Side-chain replacements in a minibinder against YigI

The starting design is a 93-residue minibinder that rests its first helix and first strand against the bacterial medium/long-chain acyl-CoA thioesterase YigI. All structures and binding changes here come from computational prediction, with nothing measured at the bench.

Target sequence: MKAKAKQSSDARWATELVRERMKESQVITHLGFDVERVEKGHAVFLLDVRAHHKQIHGVVHGGILAALADTTAAIAAYSVVPRGTEIATVELKINYLEPVPGGRIKADARVLRAGRNFVVAECEIWNEDKSLAAKALLTFGAAAGHAIQE

Starting design: SLSNSEILFKAIDQILEQAARQLRARGRALPPDAELAVESLRIDRESDDRAIVTLNHLVVRDDDDTERFVTVRATVDVRDGRVSVRIDELEMN

Structure prediction before any mutation:
């Protein structure tokens, strides 16, 4: 028999999570990050590459890819913590593996562990041609005055 | 054209309302807040004017506190910045 946590205020709604992080985030709106999927411990976001994402060499700036990975992984992390919990990125490491010259890219983030104090997630960013553009590992902790689920 | 997020924001209340109506027609008692516990969502675009929205694991609690899971798949059509919703599948698991 399943636990009550899925219907309780301890669980975060996927639709509420998107509203809180997509609708009200000026960074997400300004950079054009869009949702494809959100589920417990897993999120997929899309970016249609535009000129303002690119650096002077005509490929997407690494900072944009880092922001996409951080955003996508944060949504995945929020999906495994109680509603009302605020988390913040403690550490992000990202490796840039192939350039992103344009097209629609996909960020796929998965929670690796949700502990009492930290959530650890990974994120892969894929080019439209299915080459792996970047791989990130992220750690999230509670924001000041909040606690992560036990 | 509308983004996936914009389609979702415009359509979600219609989807949940229509799903709740169909569940009540099948004899389910649905407390106001219980049917809103959506665990996951997916948005698949068929075109600029049509998306398939799948809401998985709507948690519905029966009178005996037994949890049921519902999967809703809806077609969302976009016209002139407005959305219309049709429930394609509603599955109790």
């Amino acid at each position: 028999m399943k636990a009550k946590a899925k219907q309780s205020s301890d669980a975060r709604w996927a639709t509420e999570l998107v509203r809180e992080r997509m609708k009200e985030s000026q960074v997400i709106t300004h950079l054009g990050f869009d949702v494809e999927r959100v589920e417990k411990g897993h999120a997929v976001f899309l970016l249609d590459v535009r000129a303002h994402h690119k650096q002077i060499h005509g490929v997407v700036h690494g900072g944009i890819l880092a922001a996409l990975a951080d955003t996508t992984a944060a949504i995945a992390a929020y999906s495994v913590v109680p509603r009302g919990t605020e988390i913040a990125t403690v550490e992000l490491k990202i490796n840039y593996l192939e350039p992103v010259p344009g097209g629609r890219i996909k960020a796929d983030a998965r929670v690796l562990r949700a502990g009492r104090n930290f959530v650890v997630a990974e994120c892969e960013i894929w080019n439209e041609d299915k080459s792996l553009a970047a791989k990130a590992l992220l750690t999230f902790g509670a924001a000041a005055g909040h606690a992560i689920q036990e | 054209s509308l983004s996936n997020s914009e389609i979702l924001f415009k359509a979600i209340d219609q989807i949940l309302e229509q799903a709740a109506r169909q569940l009540r027609a099948r004899g389910r008692a649905l407390p106001p807040d219980a049917e809103l516990a959506v665990e996951s969502l997916r948005i698949d675009r068929e075109s600029d004017d049509r998306a398939i929205v799948t809401l998985n694991h709507l948690v519905v609690r029966d009178d005996d506190d037994t949890e049921r899971f519902v999967t809703v798949r809806a077609t969302v059509d976009v016209r002139d910045g407005r959305v219309s919703v049709r429930i394609d599948e509603l599955e109790m698991n």

The binder's first strand forms backbone hydrogen bonds from V38, L41 and I43 to target A14, V38 and E36, respectively. On the binder's first helix, N4 and S5 hydrogen-bond to target D34, F9 lies against target V18, R19 and K23, and I12 touches target T15. Each design below is built on and compared with the working design, the best one so far.

L55Y gives a poorer predicted binder. Neither side chain at this second-strand position keeps contact with the target, but the pose moves: binder V38 trades its backbone hydrogen bond with target A14 for one to T15, and binder L41 comes off A14. The larger ring may act indirectly through the binder's fold. The starting design stays.

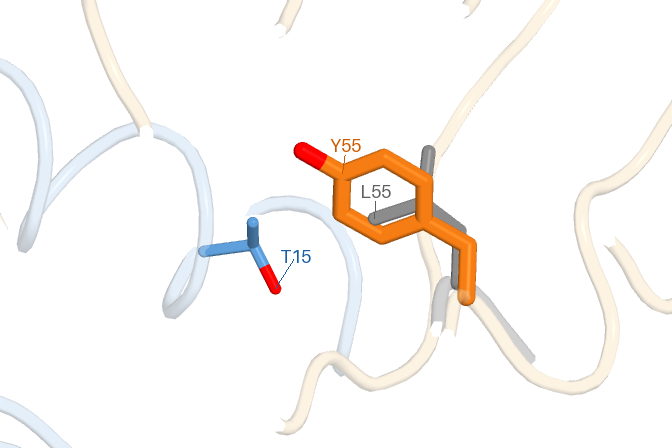
L55Y near target T15, with the old side chain in gray, the new one in orange and target residues in blue. These views use one predicted model apiece and draw its polar contacts as dashes; some don't hold up in repeat predictions, and the text doesn't count them.

E67A+F69Y leaves predicted binding about the same and is not kept. Both positions are on the third strand, where E67 only grazes target Q7 and F69, A67 and Y69 make no lasting contact. The pose shifts and the hydrogen bonds from binder S5 to target D34 and binder R61 to target Q7 go, apparently at little net cost.

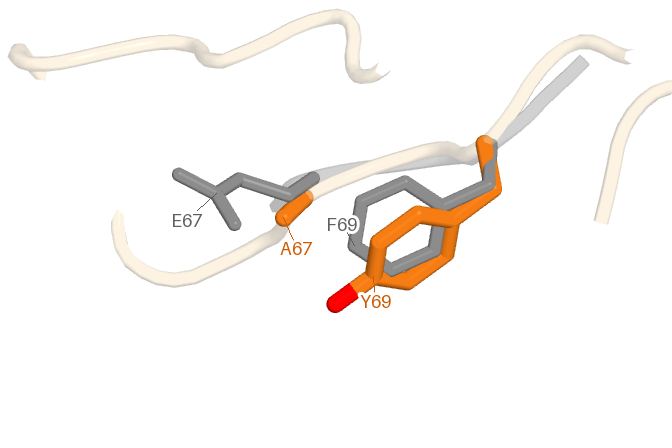
E67A+F69Y, with the old binder laid onto the new pose and no target residue near enough to draw.

E39R is expected to enhance affinity. The first-strand glutamate only brushes target A14, V38, E39 and K40, whereas the arginine packs against target W13. A long cationic side chain suits the face of an indole ring, which plausibly explains the gain. This becomes the working design.

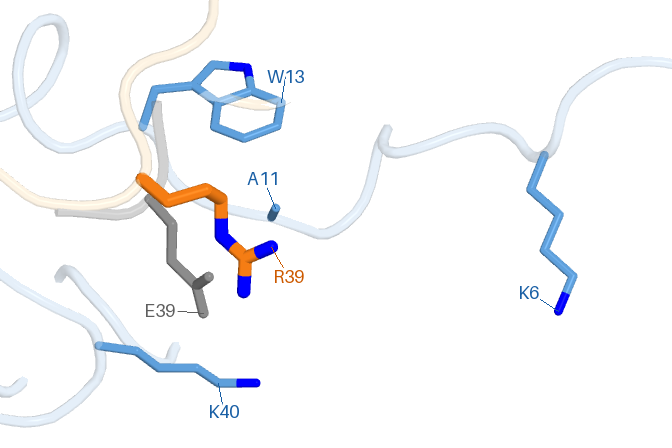
E39R with target K6, A11, W13 and K40.

N4S is predicted to destabilize the complex severely. The asparagine on the first helix packs against target D34 and V35 and hydrogen-bonds to the V35 backbone. Serine retains only the backbone hydrogen bond to D34, and the pose shifts. It is probably too short to anchor this end of the helix, so N4 stays.

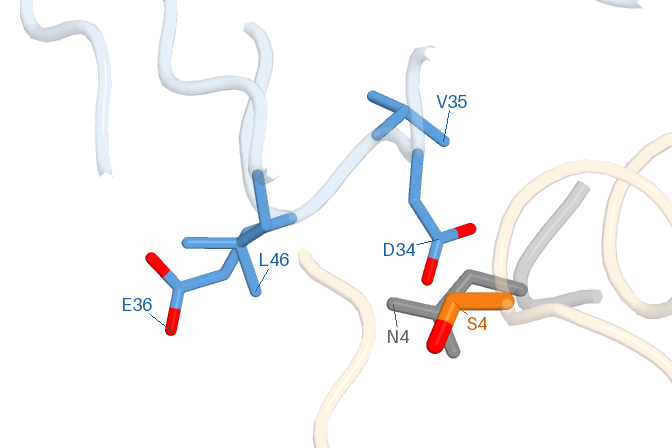
N4S with target D34, V35, E36 and L46.

For R39G the predicted effect is negative. Glycine gives up the packing on target W13 and scarcely reaches target A14, E39 and K40. Binder I12 gains contact with target T15 in the altered pose, but the result supports the inference that the arginine's contact with W13 matters. R39 is retained.

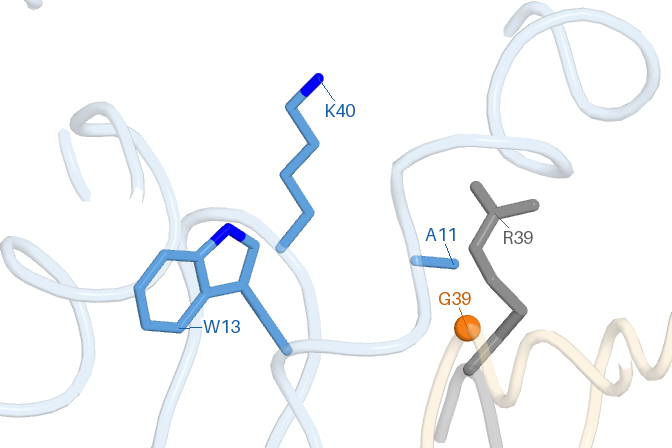
R39G with target A11, W13 and K40.

L41K+V60W+D63Q is a far poorer predicted binder and is dropped. No reliable pose emerges. Of the original residues only L41 is at the interface, against target A14 and T15; V60 on the second strand and D63 in a loop make no steady contact. Burying a charge in the leucine's place could be costly, though the three replacements cannot be separated.

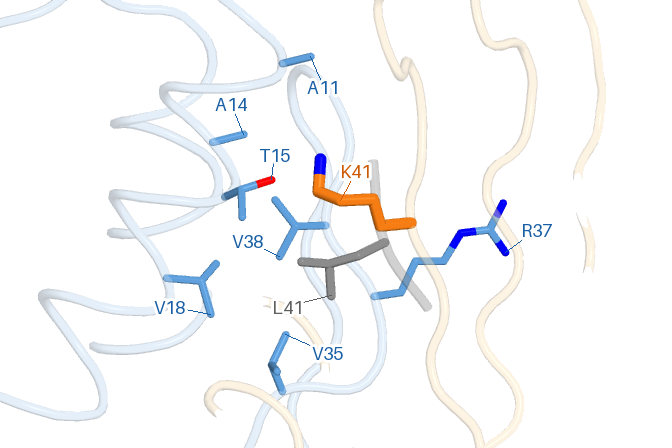
L41K among target A14, T15, V18, V35 and V38.

L41W+I43V is expected to reduce affinity sharply, and the binder cannot be placed with confidence. Both positions supply backbone hydrogen bonds to the target strand, at V38 and E36. Tryptophan may be too bulky for the leucine's site, although the valine could also contribute. The working design is unchanged.

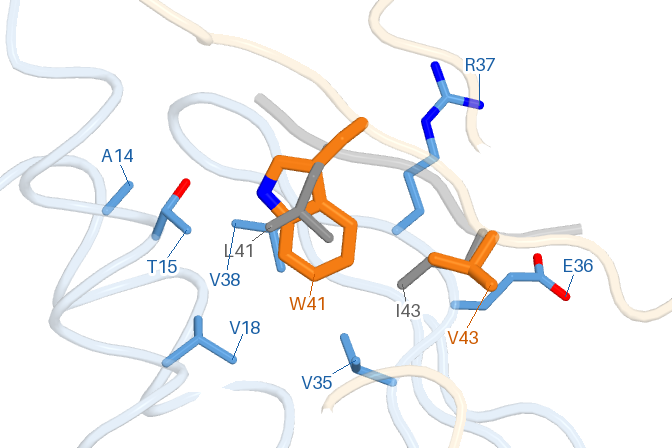
L41W+I43V with target A14, T15, V18 and V35 to V38.

E35R has a negative predicted effect and is set aside. Neither residue at this first-strand position holds a target contact. As the pose moves, binder S5 leaves target M22 and binder I12 meets target T15, but these contacts do not clearly explain the loss.

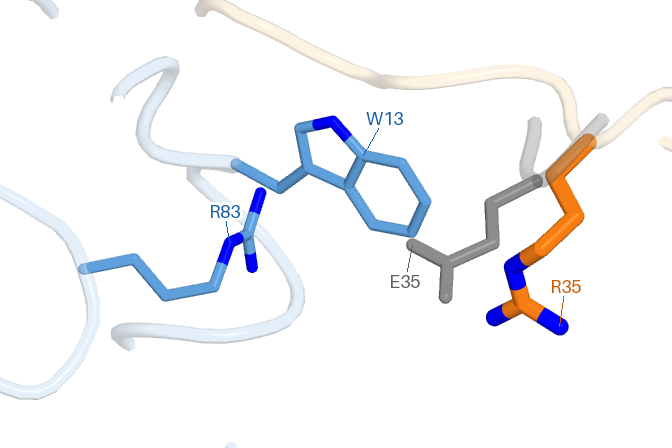
E35R with target W13 and R83.

S5I+F9T+D64E is predicted to stabilize the complex. On the first helix, S5 packs only on target M22, while I5 covers M22, K23, D34 and V35 and keeps the backbone hydrogen bond to D34. F9 lies on target V18 and R19; T9 instead touches K23 and makes a backbone hydrogen bond to R19. Loop position 64 has no steady contact in either form.

In the new pose, binder L8 and I12 pack on target V18 and T15, and binder D13 forms a salt bridge with target R19. More nonpolar bulk at position 5 and less at 9 may seat the helix better, though neither is tested alone. All three replacements enter the working design.

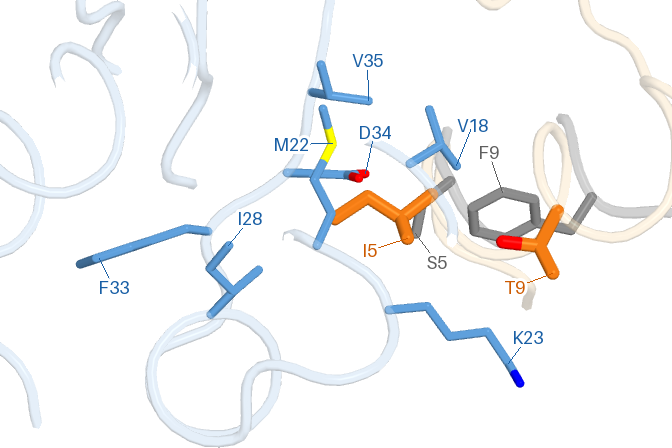
S5I+F9T with target V18, M22, K23, D34 and V35.

A37K+D62G gives a better predicted binder. The first-strand alanine barely reaches target D10, A11 and R12, whereas lysine packs on target W13, joining binder R39 there. Loop position 62 makes no lasting contact before or after, and a pose shift lets binder S40 hydrogen-bond to target E39. A second long cation at the indole is a plausible reason, but the glycine may also help. Both are carried forward.

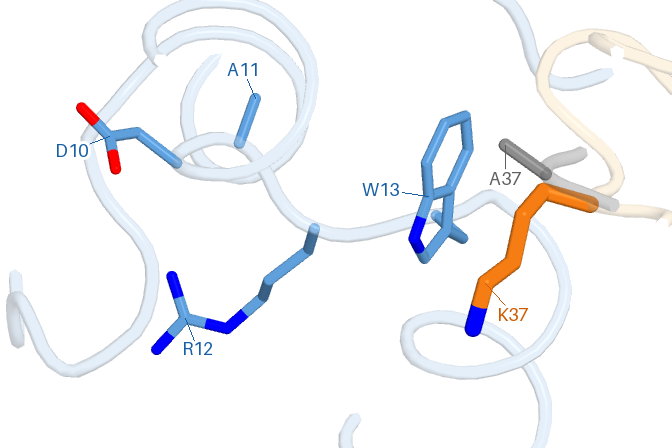
A37K with target D10, A11, R12 and W13.

L8R+E67D is predicted to destabilize the complex greatly, leaving no dependable pose. L8 on the first helix covers target V18, while E67 has no steady contact. A charged group would be a poor match for that valine, though this pair does not isolate the effect. Neither replacement is kept.

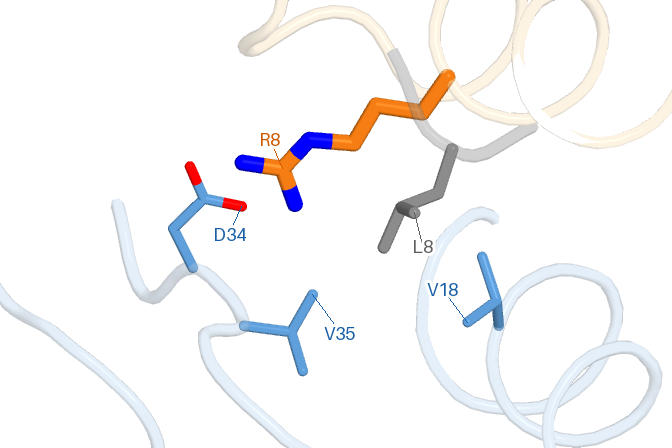
L8R laid onto the working design's pose, with target V18, D34 and V35.

I5M+R39K is expected to reduce affinity and is discarded. Methionine keeps the isoleucine's contacts with target M22, K23 and V35 and also reaches I28. Lysine still packs on target W13 but lacks the hydrogen bond that R39 now makes to the target R12 backbone. That lost bond or the greater flexibility of methionine could be responsible.

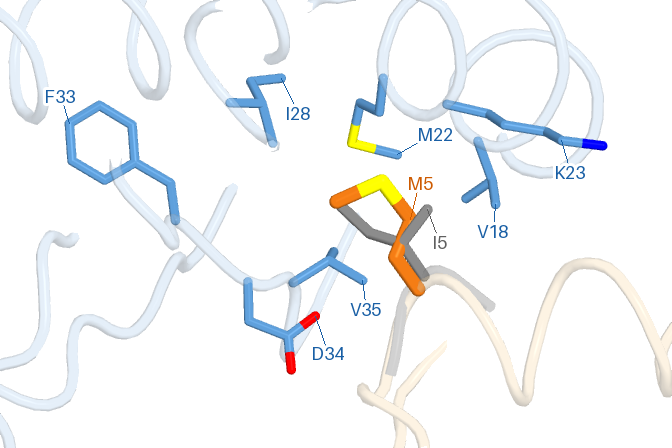
I5M with target M22, K23, I28, D34 and V35.

With I43L+N56S+E67D, predicted binding is essentially unchanged. Leucine preserves the backbone hydrogen bond to target E36 but loses the isoleucine's packing on it, and positions 56 and 67 have no steady contact either way. The backbone pairing may matter more here than that packing. The working design stands.

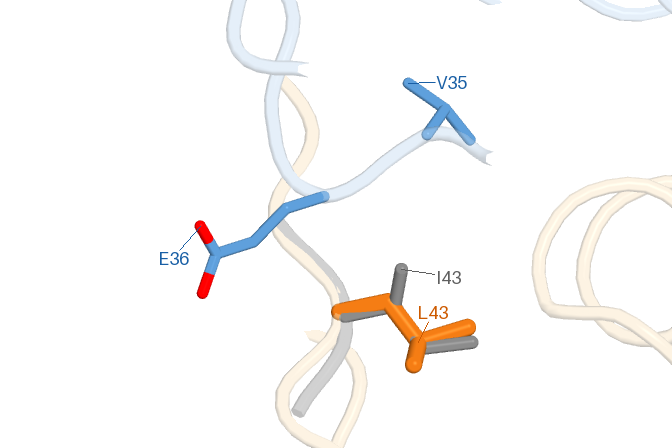
I43L with target V35 and E36.

The predicted effect of I12S+K37M+I43W is negative. Serine loses the helix contact with target T15. Methionine stays on target W13 and adds E16, but carries no charge. Tryptophan keeps the backbone bond and spreads over target V18, V35, E36 and R37, while binder R61 comes close to the like-charged target R83. The added packing does not appear to offset the other changes, and the set is not adopted.

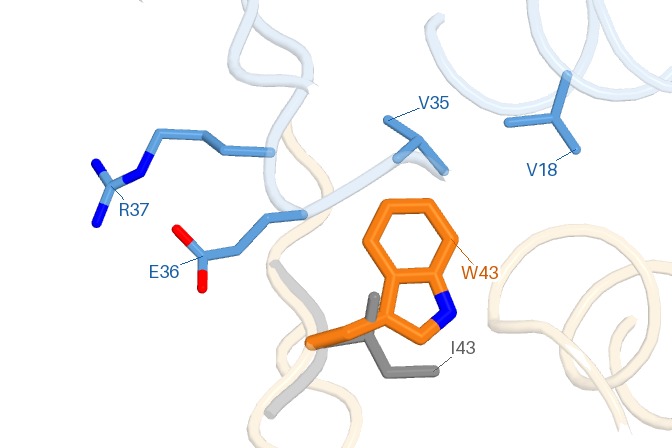
I43W with target V18, V35, E36 and R37.

N4G+V38I+R42K yields a much poorer predicted binder, with no trustworthy pose, and is dropped. Glycine removes the side chain that grips target D34 and V35. Binder V38 normally bonds to the target A14 backbone and packs on T15, and binder R42 lies against target R37, where lysine would keep the like charge. The loss agrees with the serine result at position 4, although the other replacements may add to it.

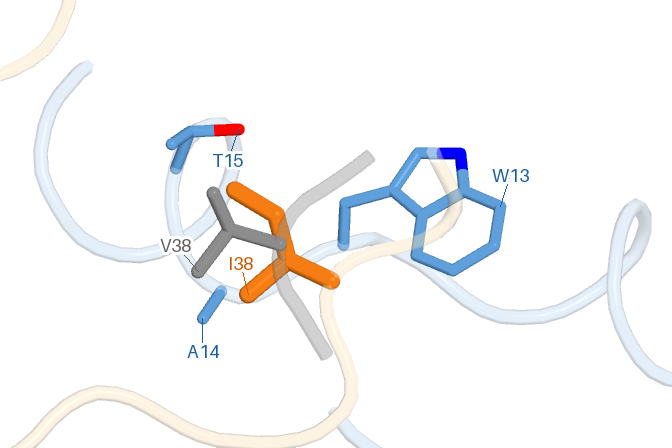
V38I laid onto the working design's pose, with target W13, A14 and T15.

L41V+I43E+E67D is expected to reduce affinity steeply, and its pose is unresolved. Valine shortens the side chain that packs on target A14 and V38, and glutamate would put a negative charge beside target E36. Either could disturb the strand pairing; D67 seems a less likely cause, having appeared in a design with little predicted change. None is kept.

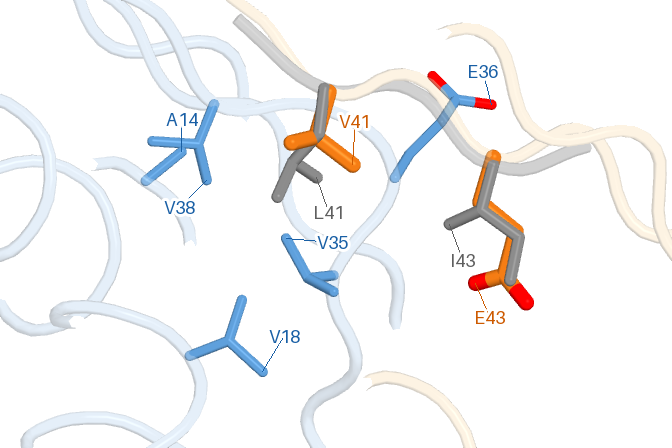
L41V+I43E laid onto the working design's pose, with target A14, V18, V35, E36 and V38.

The best design overall is S5I+F9T+A37K+E39R+D62G+D64E. It is a far better predicted binder than the starting design, and its interface is modelled with confidence.

Final design: SLSNIEILTKAIDQILEQAARQLRARGRALPPDAELKVRSLRIDRESDDRAIVTLNHLVVRGDEDTERFVTVRATVDVRDGRVSVRIDELEMN

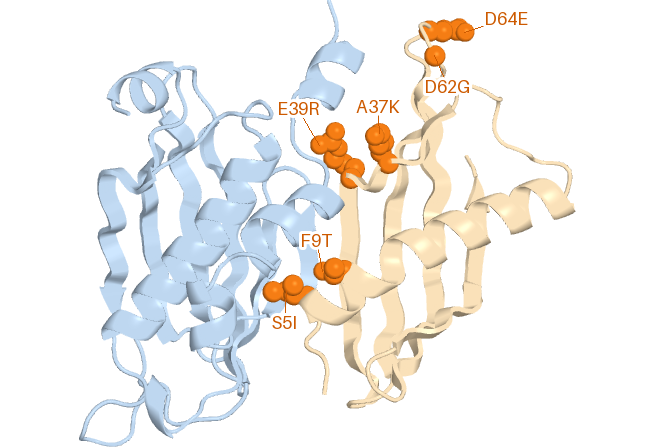
The final complex, with the target in pale blue, the binder in pale orange and side chains that differ from the start as orange spheres.

The predictions favor a binder that holds YigI with both a helix and a strand. On the helix, they favor asparagine at 4 against target D34 and V35, nonpolar side chains at 5, 8 and 12 over target M22, V18 and T15, a small residue at 9, and aspartate at 13 facing target R19. On the strand, they favor backbone pairing through 38, 41 and 43, with leucine at 41, isoleucine or leucine at 43, and long cationic side chains at 37 and 39 against target W13.

Support is firmest for N4 and R39, which are tested singly; the other preferences rest on combined replacements and modelled contacts. The predictions argue against shortening 4 or 39, placing charge at 8 or 41, resizing 41, or putting an acid at 43 beside target E36. They also discourage tyrosine at 55 and arginine at 35, although neither position keeps contact with the target.